# Mutations in a minibinder designed against a propanediol utilization protein

The target was a propanediol utilization protein from Secundilactobacillus.

Target sequence: MDNLMARVVEKIQQRQTQFHQVVYSETLNAPEIQVFIDNANVDVMTTPLNFLRDLYQLNSDNDWVKWVMKGFEYDIQFRFEVSDEVSRFIPIKMIRDWPLLFVVDAKRPVYSLEEHVISRGRIAQLPDQSVVVLLRNQNLTSEAADLVRSKDIQLQVRNDAECIWQK

Starting binder sequence: SEEERWRRQRREREERRAERRPSREELAAIVERILEQHPDADAQEVFGRLLIAGIPPNYRDVAEVLRAVRR

Computed backbone of the complex, before any changes:
């Protein structure tokens, strides 16, 4: 009995630490559901803007959107790797509220902060080398701006809170 | 390690999202309004509509509330 329970616990722990990487492609079928059974972490590489728009609109005609929505049911931790250019169009609601992580150039996690005035303490909570998306009505204190520089944080200033898929 | 960094980042994101979640009662009211306009919505559709509305949902909670509301 103890040996069987120990093996079950080990397999559960292995799933929790395993990563599965997949490259997004419009011409390929979405991956199978077995991916979610075997892995708790899924890394979607080369994520283009048109897929993120389909996902944000919940466009089920795109089989990859259906696949991601099923992954949420399995409590999958999705990471979407995007280019710097694509990252500038991700809706702020998607960055803050969706159970996803966006990563620029495979190394810079993307954050959006809620405060109108952003303190040093708030910036201290973020990983070094993050991307922080700001609205025009948000301001950093002088101390926060110093910390942004020392942590190598990139700031992206946006005109509005909602990406409307301009152009 | 990078794996530990990712786990820590995910935990922090989940904690912050959890702080903004509606109460069980609030969620039930929102789900009922969704069902008024979309009476055949399944849990996945309800979850997606909450995402669009900017409400940070937990899928398990949505599924439970949906079952409770439909009784």
């Amino acid at each position: 009995m103890d040996n069987l329970m120990a093996r079950v616990v080990e397999k559960i722990q292995q799933r929790q630490t395993q990563f599965h990487q997949v490259v997004y492609s419009e011409t390929l079928n979405a991956p199978e559901i077995q991916v979610f059974i075997d892995n708790a972490n899924v890394d979607v590489m080369t994520t283009p803007l048109n897929f993120l728009r389909d996902l944000y609109q919940l466009n089920s005609d795109n089989d990859w959107v259906k696949w991601v929505m099923k992954g949420f049911e399995y409590d999958i931790q999705f990471r979407f790797e995007v280019s710097d250019e694509v990252s500038r169009f991700i809706p702020i609601k998607m960055i803050r509220d969706w159970p996803l992580l966006f990563v620029v150039d495979a190394k810079r996690p993307v954050y959006s902060l809620e405060e109108h005035v952003i303190s040093r303490g708030r910036i201290a909570q973020l990983p070094d080398q993050s991307v922080v998306v700001l609205l025009r009505n948000q301001n950093l204190t002088s101390e926060a701006a110093d910390l942004v520089r020392s942590k190598d944080i990139q700031l992206q200033v946006r005109n509005d809170a909602e990406c409307i898929w301009q152009k | 390690s990078e794996e530990e960094r990712w786990r820590r980042q995910r935990r922090e994101r989940e904690e912050r999202r959890a702080e903004r979640r509606p109460s069980r009662e609030e969620l039930a009211a929102i789900v009922e309004r969704i069902l008024e306009q979309h009476p055949d919505a399944d849990a996945q559709e309800v979850f997606g509509r909450l995402l669009i509305a900017g409400i940070p949902p937990n899928y398990r909670d949505v599924a439970e509330v949906l079952r409770a509301v439909r009784r």

All structures and binding effects described here were predicted by computation, and none was measured.

Step 1. The starting design, serving as the current lead, was mutated from R to A at position 8 and L to N at position 51. Predicted affinity decreased sharply. R8, in binder helix 1, had made no lasting contact, whereas L51, in helix 3, had rested against target F72, W98 and P99, its backbone hydrogen-bonded to W98. The variant could not be placed reliably on the target, plausibly because polar asparagine suited this hydrophobic patch poorly. It was discarded.

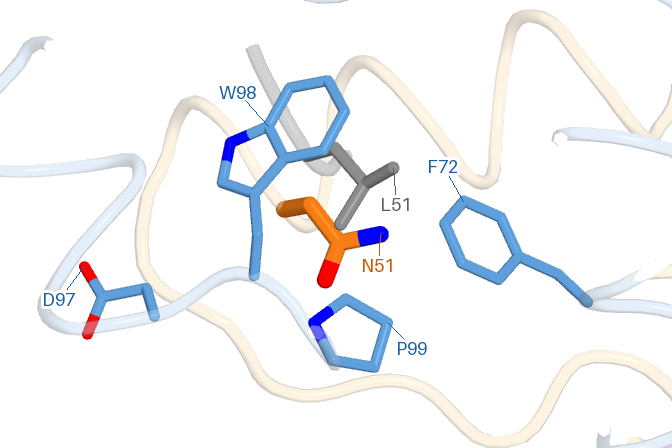
Binder L to N at position 51 beside target F72, W98 and P99, with the old side chain gray, the new one orange and target residues blue. In every panel, a dashed line is a polar contact in that particular model; only those that persist from model to model count as bonds in the text.

Step 2. With R to H at position 7 and L to A at position 51, the binder underperformed the current lead in silico and was dropped. No dependable binding geometry emerged. Binder R7 had only grazed target T17, so the likelier cause was alanine being too short to fill the space leucine had occupied.

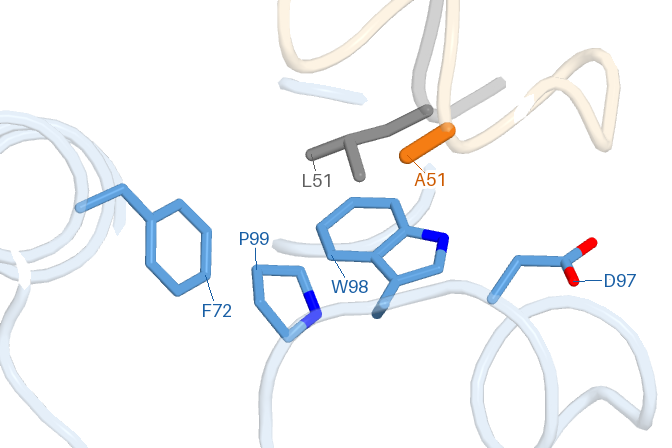
Binder L to A at position 51, with target F72, W98 and P99.

Step 3. Mutating R to E at position 7 and E to Q at position 12 was predicted to be harmless but brought no gain, so the current lead stood. Binder E7 lost the faint contact with target T17, and binder Q12 brushed target Q125 as the glutamate had. Both helix 1 positions appeared peripheral in this design.

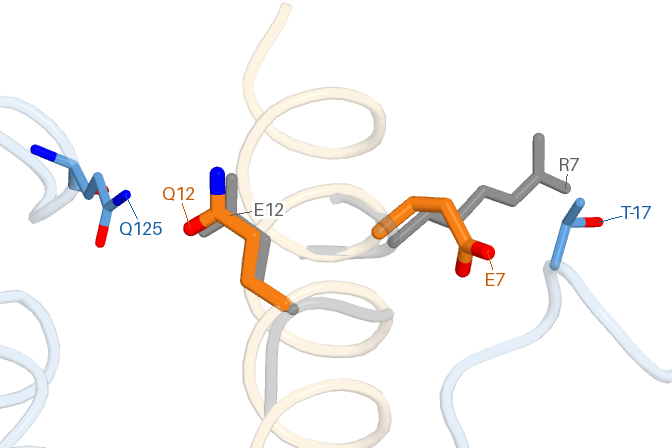
Binder R to E at position 7 and E to Q at position 12, with target T17 and Q125.

Step 4. The combination of W to L at position 6, Q to D at position 44 and G to A at position 48 was predicted to destabilize the complex severely and was rejected. Binder W6 had lain against target R79 and L101. In helix 3, binder Q44 had packed on target M69 and hydrogen-bonded to its backbone, while G48 sat just within reach of target L58 and M69. A shorter, charged residue at 44 or an added methyl at 48 may have disturbed this fit, but the variant's placement was too uncertain to tell.

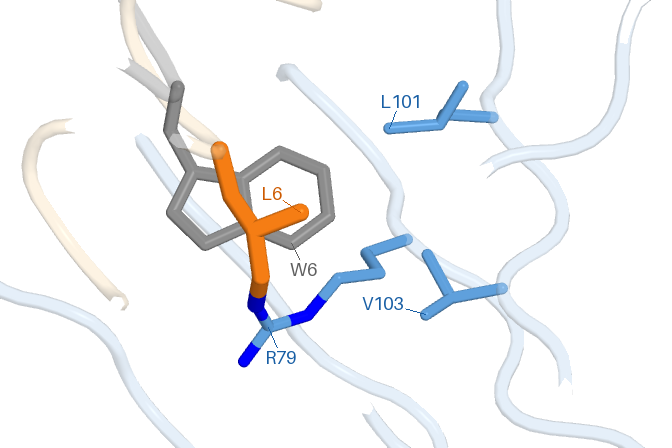
Binder W to L at position 6, with target R79, L101 and V103.

Step 5. W to Q at position 6 and I to M at position 52 left predicted affinity essentially unchanged and were not adopted. Binder Q6 only skimmed target F19 and R79, while binder M52, in helix 3, kept the isoleucine's packing on target L58. The tryptophan therefore seemed dispensable here, suggesting that its removal alone did not explain step 4.

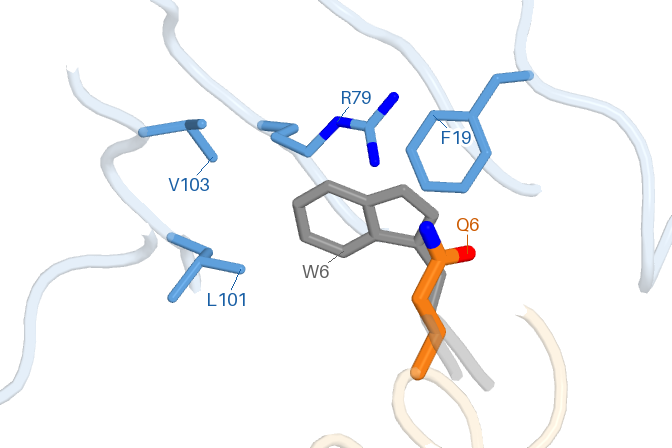
Binder W to Q at position 6, with target F19, R79 and L101.

Step 6. Introducing E to M at position 14 and L to F at position 51 was expected to reduce affinity greatly, and the current lead was retained. The model found no convincing arrangement for the complex. Binder E14 had hardly reached target Q77, so suspicion fell on position 51, where a rigid ring may not have fitted among target F72, W98 and P99 despite being hydrophobic.

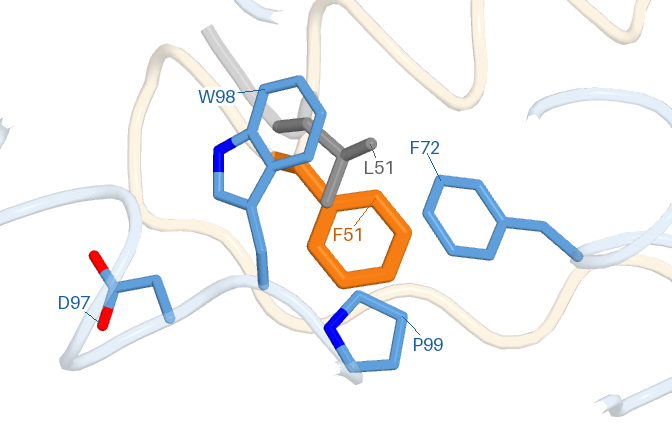
Binder L to F at position 51, with target F72, W98 and P99.

Step 7. L to R at position 51, paired with I to M at position 52, was predicted to be very harmful and was discarded. The binder's position on the target became uncertain. Because M52 had been tolerated in step 5, the probable culprit was arginine, which would bring a charge to the hydrophobic patch around target F72 and W98.

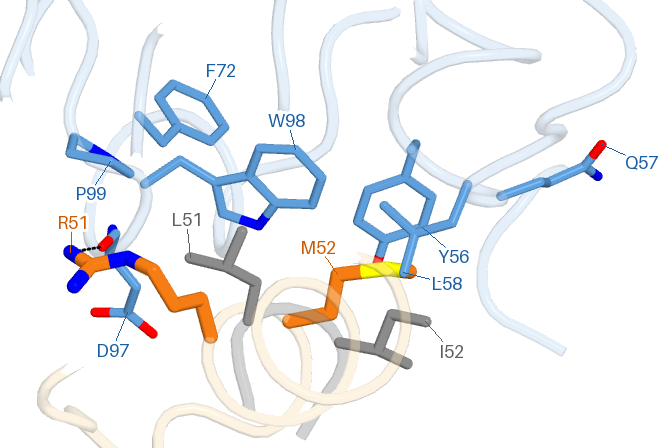
Binder L to R at position 51 and I to M at position 52, with target L58, F72, W98 and P99.

Step 8. A variant carrying Q to R at position 9 and R to P at position 17 underperformed badly in silico and was set aside. Binder Q9 had packed on target P109, and binder R17 had touched target P99 and hydrogen-bonded to the backbone of D97. No trustworthy model of the new contacts was obtained. Proline could have distorted helix 1 as well as removing that bond, and the new arginine may have been repelled by target R79.

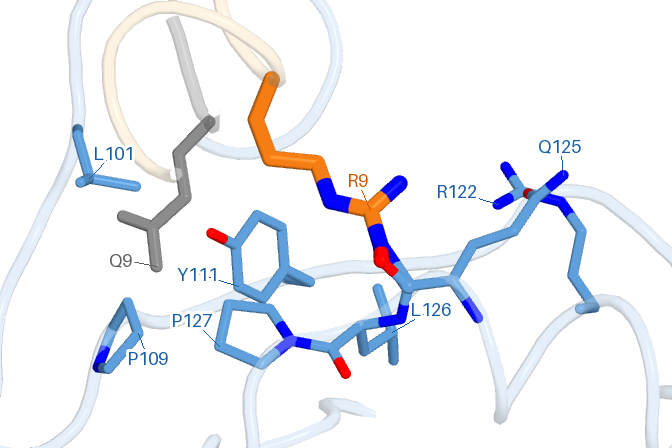
Binder Q to R at position 9, with target L101, P109 and Y111.

Step 9. R to F at position 10 and I to V at position 52 were introduced together. Predicted affinity increased greatly, and this variant became the current lead. Binder R10 had hydrogen-bonded to target N41 and packed on Q77. F10 gave up the bond but lay against target Q77, P99, L100 and L101, a largely nonpolar surface suited to an aromatic ring. Binder R13 also gained a hydrogen bond to the backbone of target R96. Since binder V52 simply maintained contact with target L58, the phenylalanine was the likelier source of the gain, though it was not tested alone.

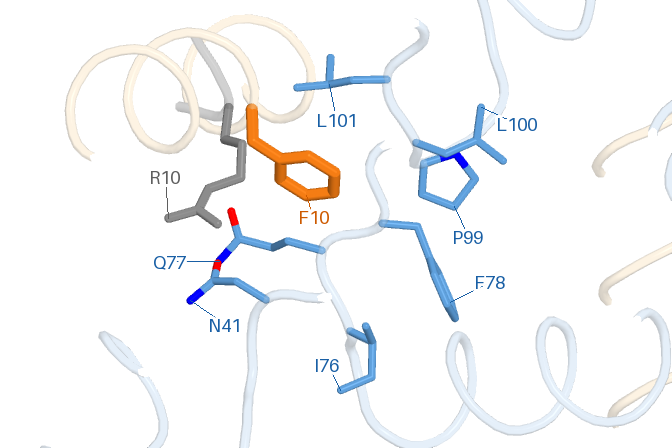
Binder R to F at position 10, with target N41, Q77, P99, L100 and L101.

Step 10. The pair Q to E at position 9 and R to D at position 16 was predicted to be helpful, and both were carried forward. Binder E9 traded packing on target P109 for packing on L101 and a hydrogen bond to Y111. Binder R16 had been close to target R122, and although D16 made no stable contact, it presumably relieved that repulsion. Meanwhile, binder R13 left the backbone of target I95, R96 and W98 to bond with that of V110 and pack on Y111.

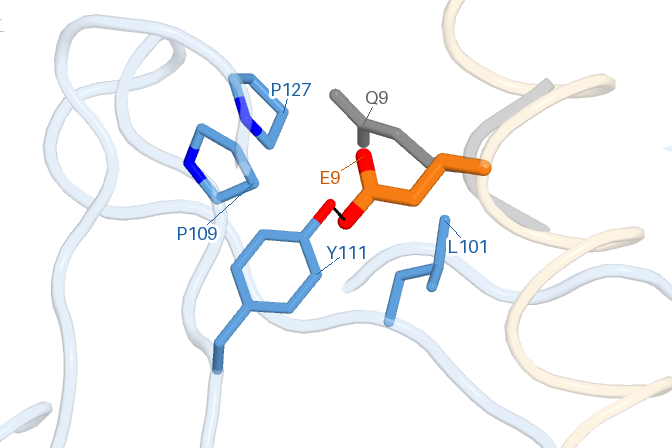
Binder Q to E at position 9, with target L101, P109 and Y111.

Step 11. With R to A at position 13 and V to Q at position 52, the binder outperformed the current lead in silico and replaced it. Binder A13 still touched target Y111 but lacked the arginine's contacts with L101 and V110, and binder Q52 continued to pack on target L58. Binder E9 shifted from target L101 to P109 and P127, now bonding to Y111 through its backbone. The smaller residue at 13 may have let helix 1 settle more snugly, though the lost contacts made this explanation tentative.

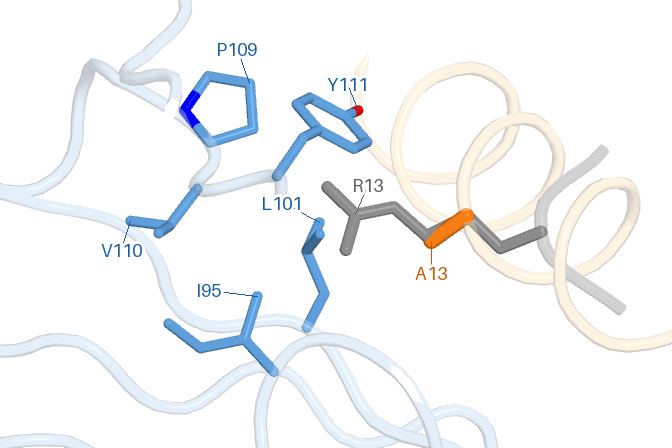
Binder R to A at position 13, with target L101, V110 and Y111.

Step 12. E to N at position 12 and F to Y at position 47 were expected to reduce affinity and were not kept. Binder E12 had by now been packing on target Y111, Q125 and L126, whereas N12 only hydrogen-bonded to the backbone of Q125. In helix 3, binder F47 had covered target M69, F72 and P99, but Y47 held only F72, and binder Y59 in helix 4 lost its own contact with that residue. Reduced packing at either site could have been responsible.

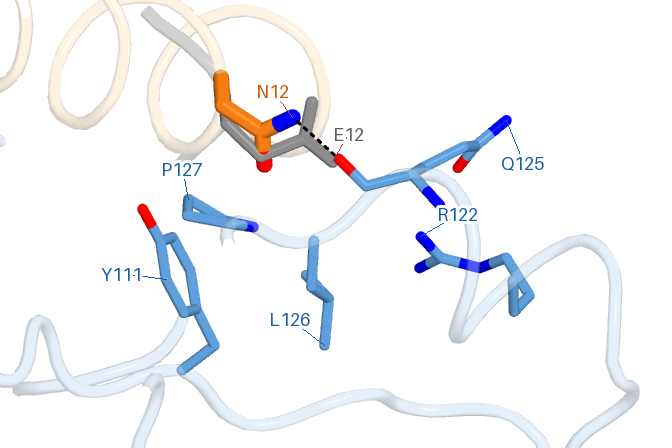
Binder E to N at position 12, with target Y111, Q125 and L126.

Step 13. Mutation of F to M at position 47 and Y to F at position 59 was predicted to destabilize the complex, leaving the current lead in place. Binder M47 reached target F72 and P99 but not M69, and binder R20 stopped packing on target E114. Binder F59 preserved the tyrosine's contacts with target F72 and E73, so the loss of the ring at 47 seemed the more likely cause.

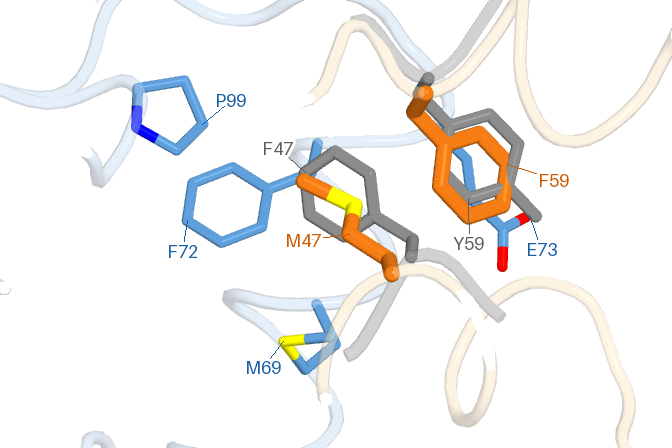
Binder F to M at position 47 and Y to F at position 59, with target M69, F72, E73 and P99.

Step 14. E to V at position 2, E to A at position 12 and P to T at position 57 were together expected to enhance affinity, and all entered the current lead. Binder position 2 stayed clear of the target, and loop position 57 merely exchanged a glancing contact with target D97 for one with P99. Binder A12 packed on target Y111 and P127, whose rings could plausibly accommodate a methyl group well. Binder R7 gained packing and a hydrogen bond at target T17, and binder Q44 bonded to target E73, although binder F47 lost contact with target P99. No single mutation could be credited.

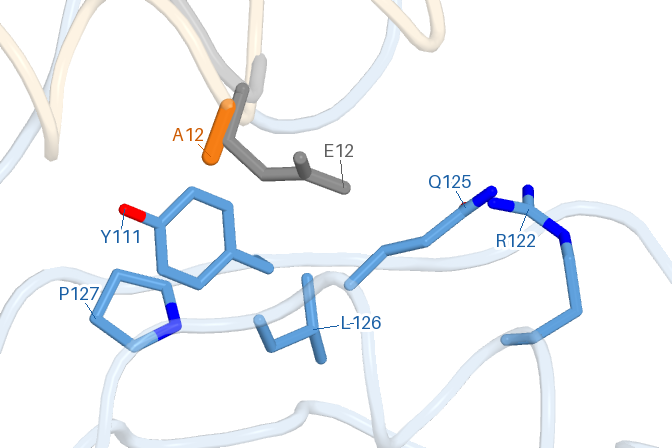
Binder E to A at position 12, with target Y111, Q125, L126 and P127.

Step 15. The mutations were R to Q at position 7, E to L at position 9 and F to L at position 47. Predicted affinity decreased steeply, and none was retained. Binder R7, now lying across target T17, F19 and N41, gave way to a glutamine that only bonded to the backbone of target Q16. Binder L9 added packing on target L101 but could not form the salt bridge that E9 had by then made with target R79. Binder L47 kept target F72 and lost M69, and binder A12 and A13 both left target Y111. The damage may have been cumulative.

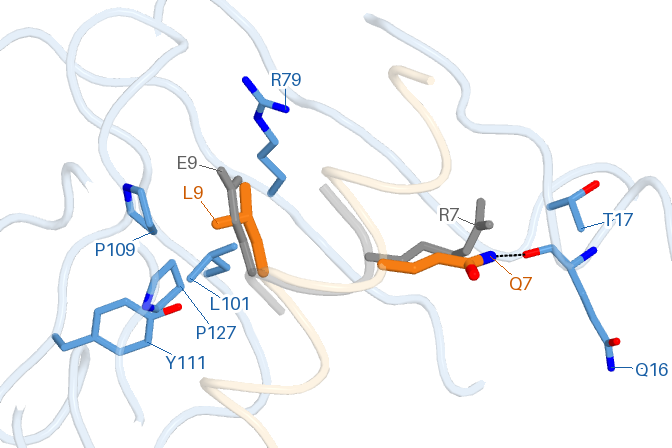
Binder R to Q at position 7 and E to L at position 9, with target Q16, T17, R79 and L101.

Step 16. R to Q at position 17, combined with L to I at position 51, was predicted to be harmful and was rejected. Binder R17 had hydrogen-bonded to the backbone of target I95, R96, W98 and L100. The shorter, neutral Q17 packed on target D97 but bonded only to R96 and W98. Binder I51 held target W98 while losing M69 and P99, suggesting that leucine's shape mattered as well as its hydrophobicity.

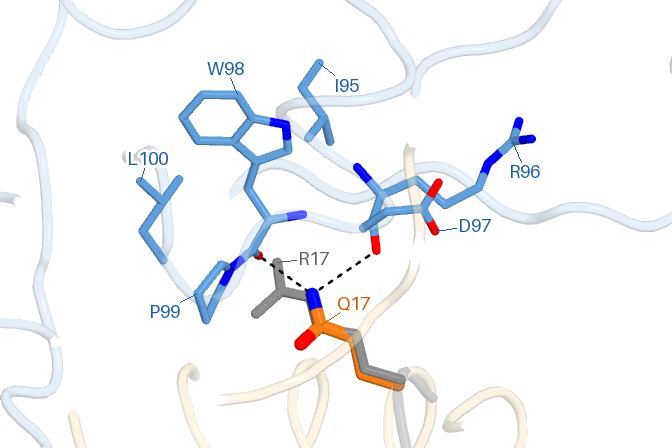
Binder R to Q at position 17, with target I95, R96, W98 and L100.

Step 17. A design with A to L at position 12, R to Y at position 17 and G to A at position 54 underperformed the current lead by a wide margin in silico and was dropped. Binder L12 kept target P127 but lost Y111. Binder Y17 lay against target D97, W98 and P99 without any of the arginine's hydrogen bonds, and binder F10 slipped from target P99 and L100 toward F78 and R79. New packing by binder loop residue A54 on target K93 and D97 apparently did not compensate.

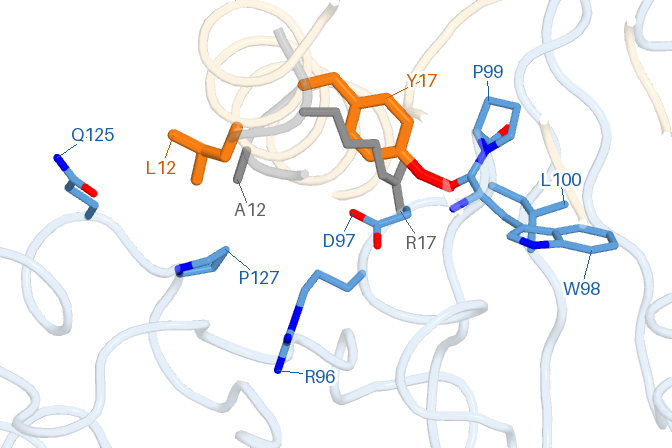
Binder A to L at position 12 and R to Y at position 17, with target D97, W98, P99 and P127.

Step 18. E to Q at position 9 and F to L at position 47 were expected to reduce affinity, so the current lead was unchanged. Binder Q9 kept its contacts with target P109 and Y111 but lost P127 and the salt bridge to R79. Binder L47 again missed target M69, and binder R7 came away from target T17 and F19. The result was consistent with a preference for an acid at 9, a phenyl ring at 47, or both.

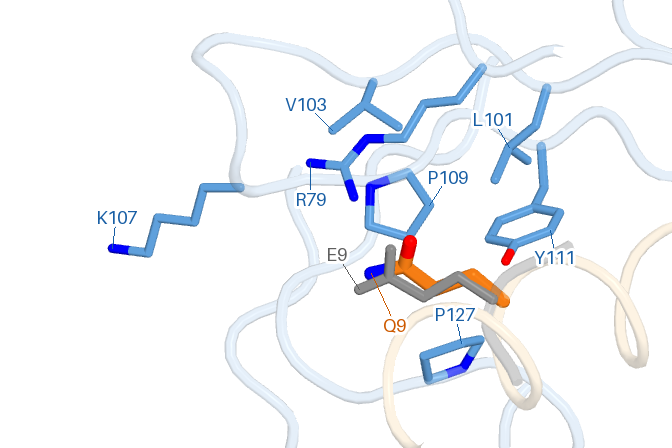
Binder E to Q at position 9, with target R79, P109, Y111 and P127.

The best design was that of step 14, which combined the mutations retained from steps 9, 10, 11 and 14. It far outperformed the starting design in silico, and its interface was modelled with confidence.

Final binder sequence: SVEERWRREFRAAEEDRAERRPSREELAAIVERILEQHPDADAQEVFGRLLQAGIPTNYRDVAEVLRAVRR

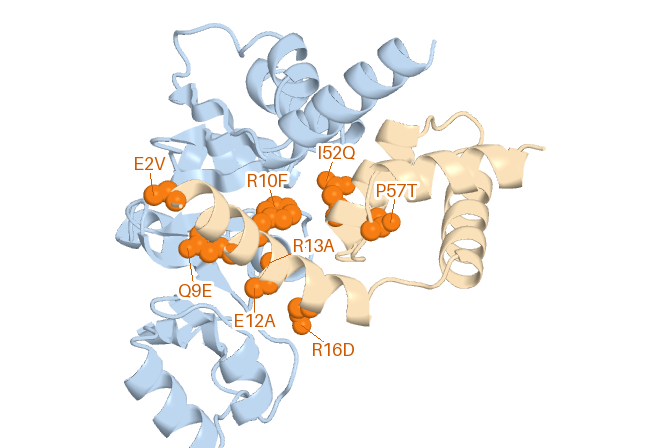
The whole final complex, with the target pale blue, the binder pale orange and side chains that differ from the start as orange spheres.

Because mutations were always tested in groups, preferences at single positions remained inferences. On binder helix 1, the predictions favored phenylalanine at 10 against target Q77 and P99 to L101, and arginine at 17 to donate hydrogen bonds to the target backbone between I95 and L100. They favored acids at 9 and 16, which in the final model paired with target R79 and R122, and small alanines at 12 and 13 against target Y111. Binder W6, R7 and R20 extended the interface to target F19, T17 and D97, respectively, although the first two had been replaceable early on.

On binder helix 3, the predictions favored leucine at 51 and phenylalanine at 47 over the hydrophobic patch formed by target M69, F72, W98 and P99. Position 52 accepted several side chains that could reach target L58. The choices to avoid, all found only in variants with lower predicted affinity, were N, A, F, R or I at binder position 51; Y, M or L at 47; P, Q or Y at 17; and R or L at 9.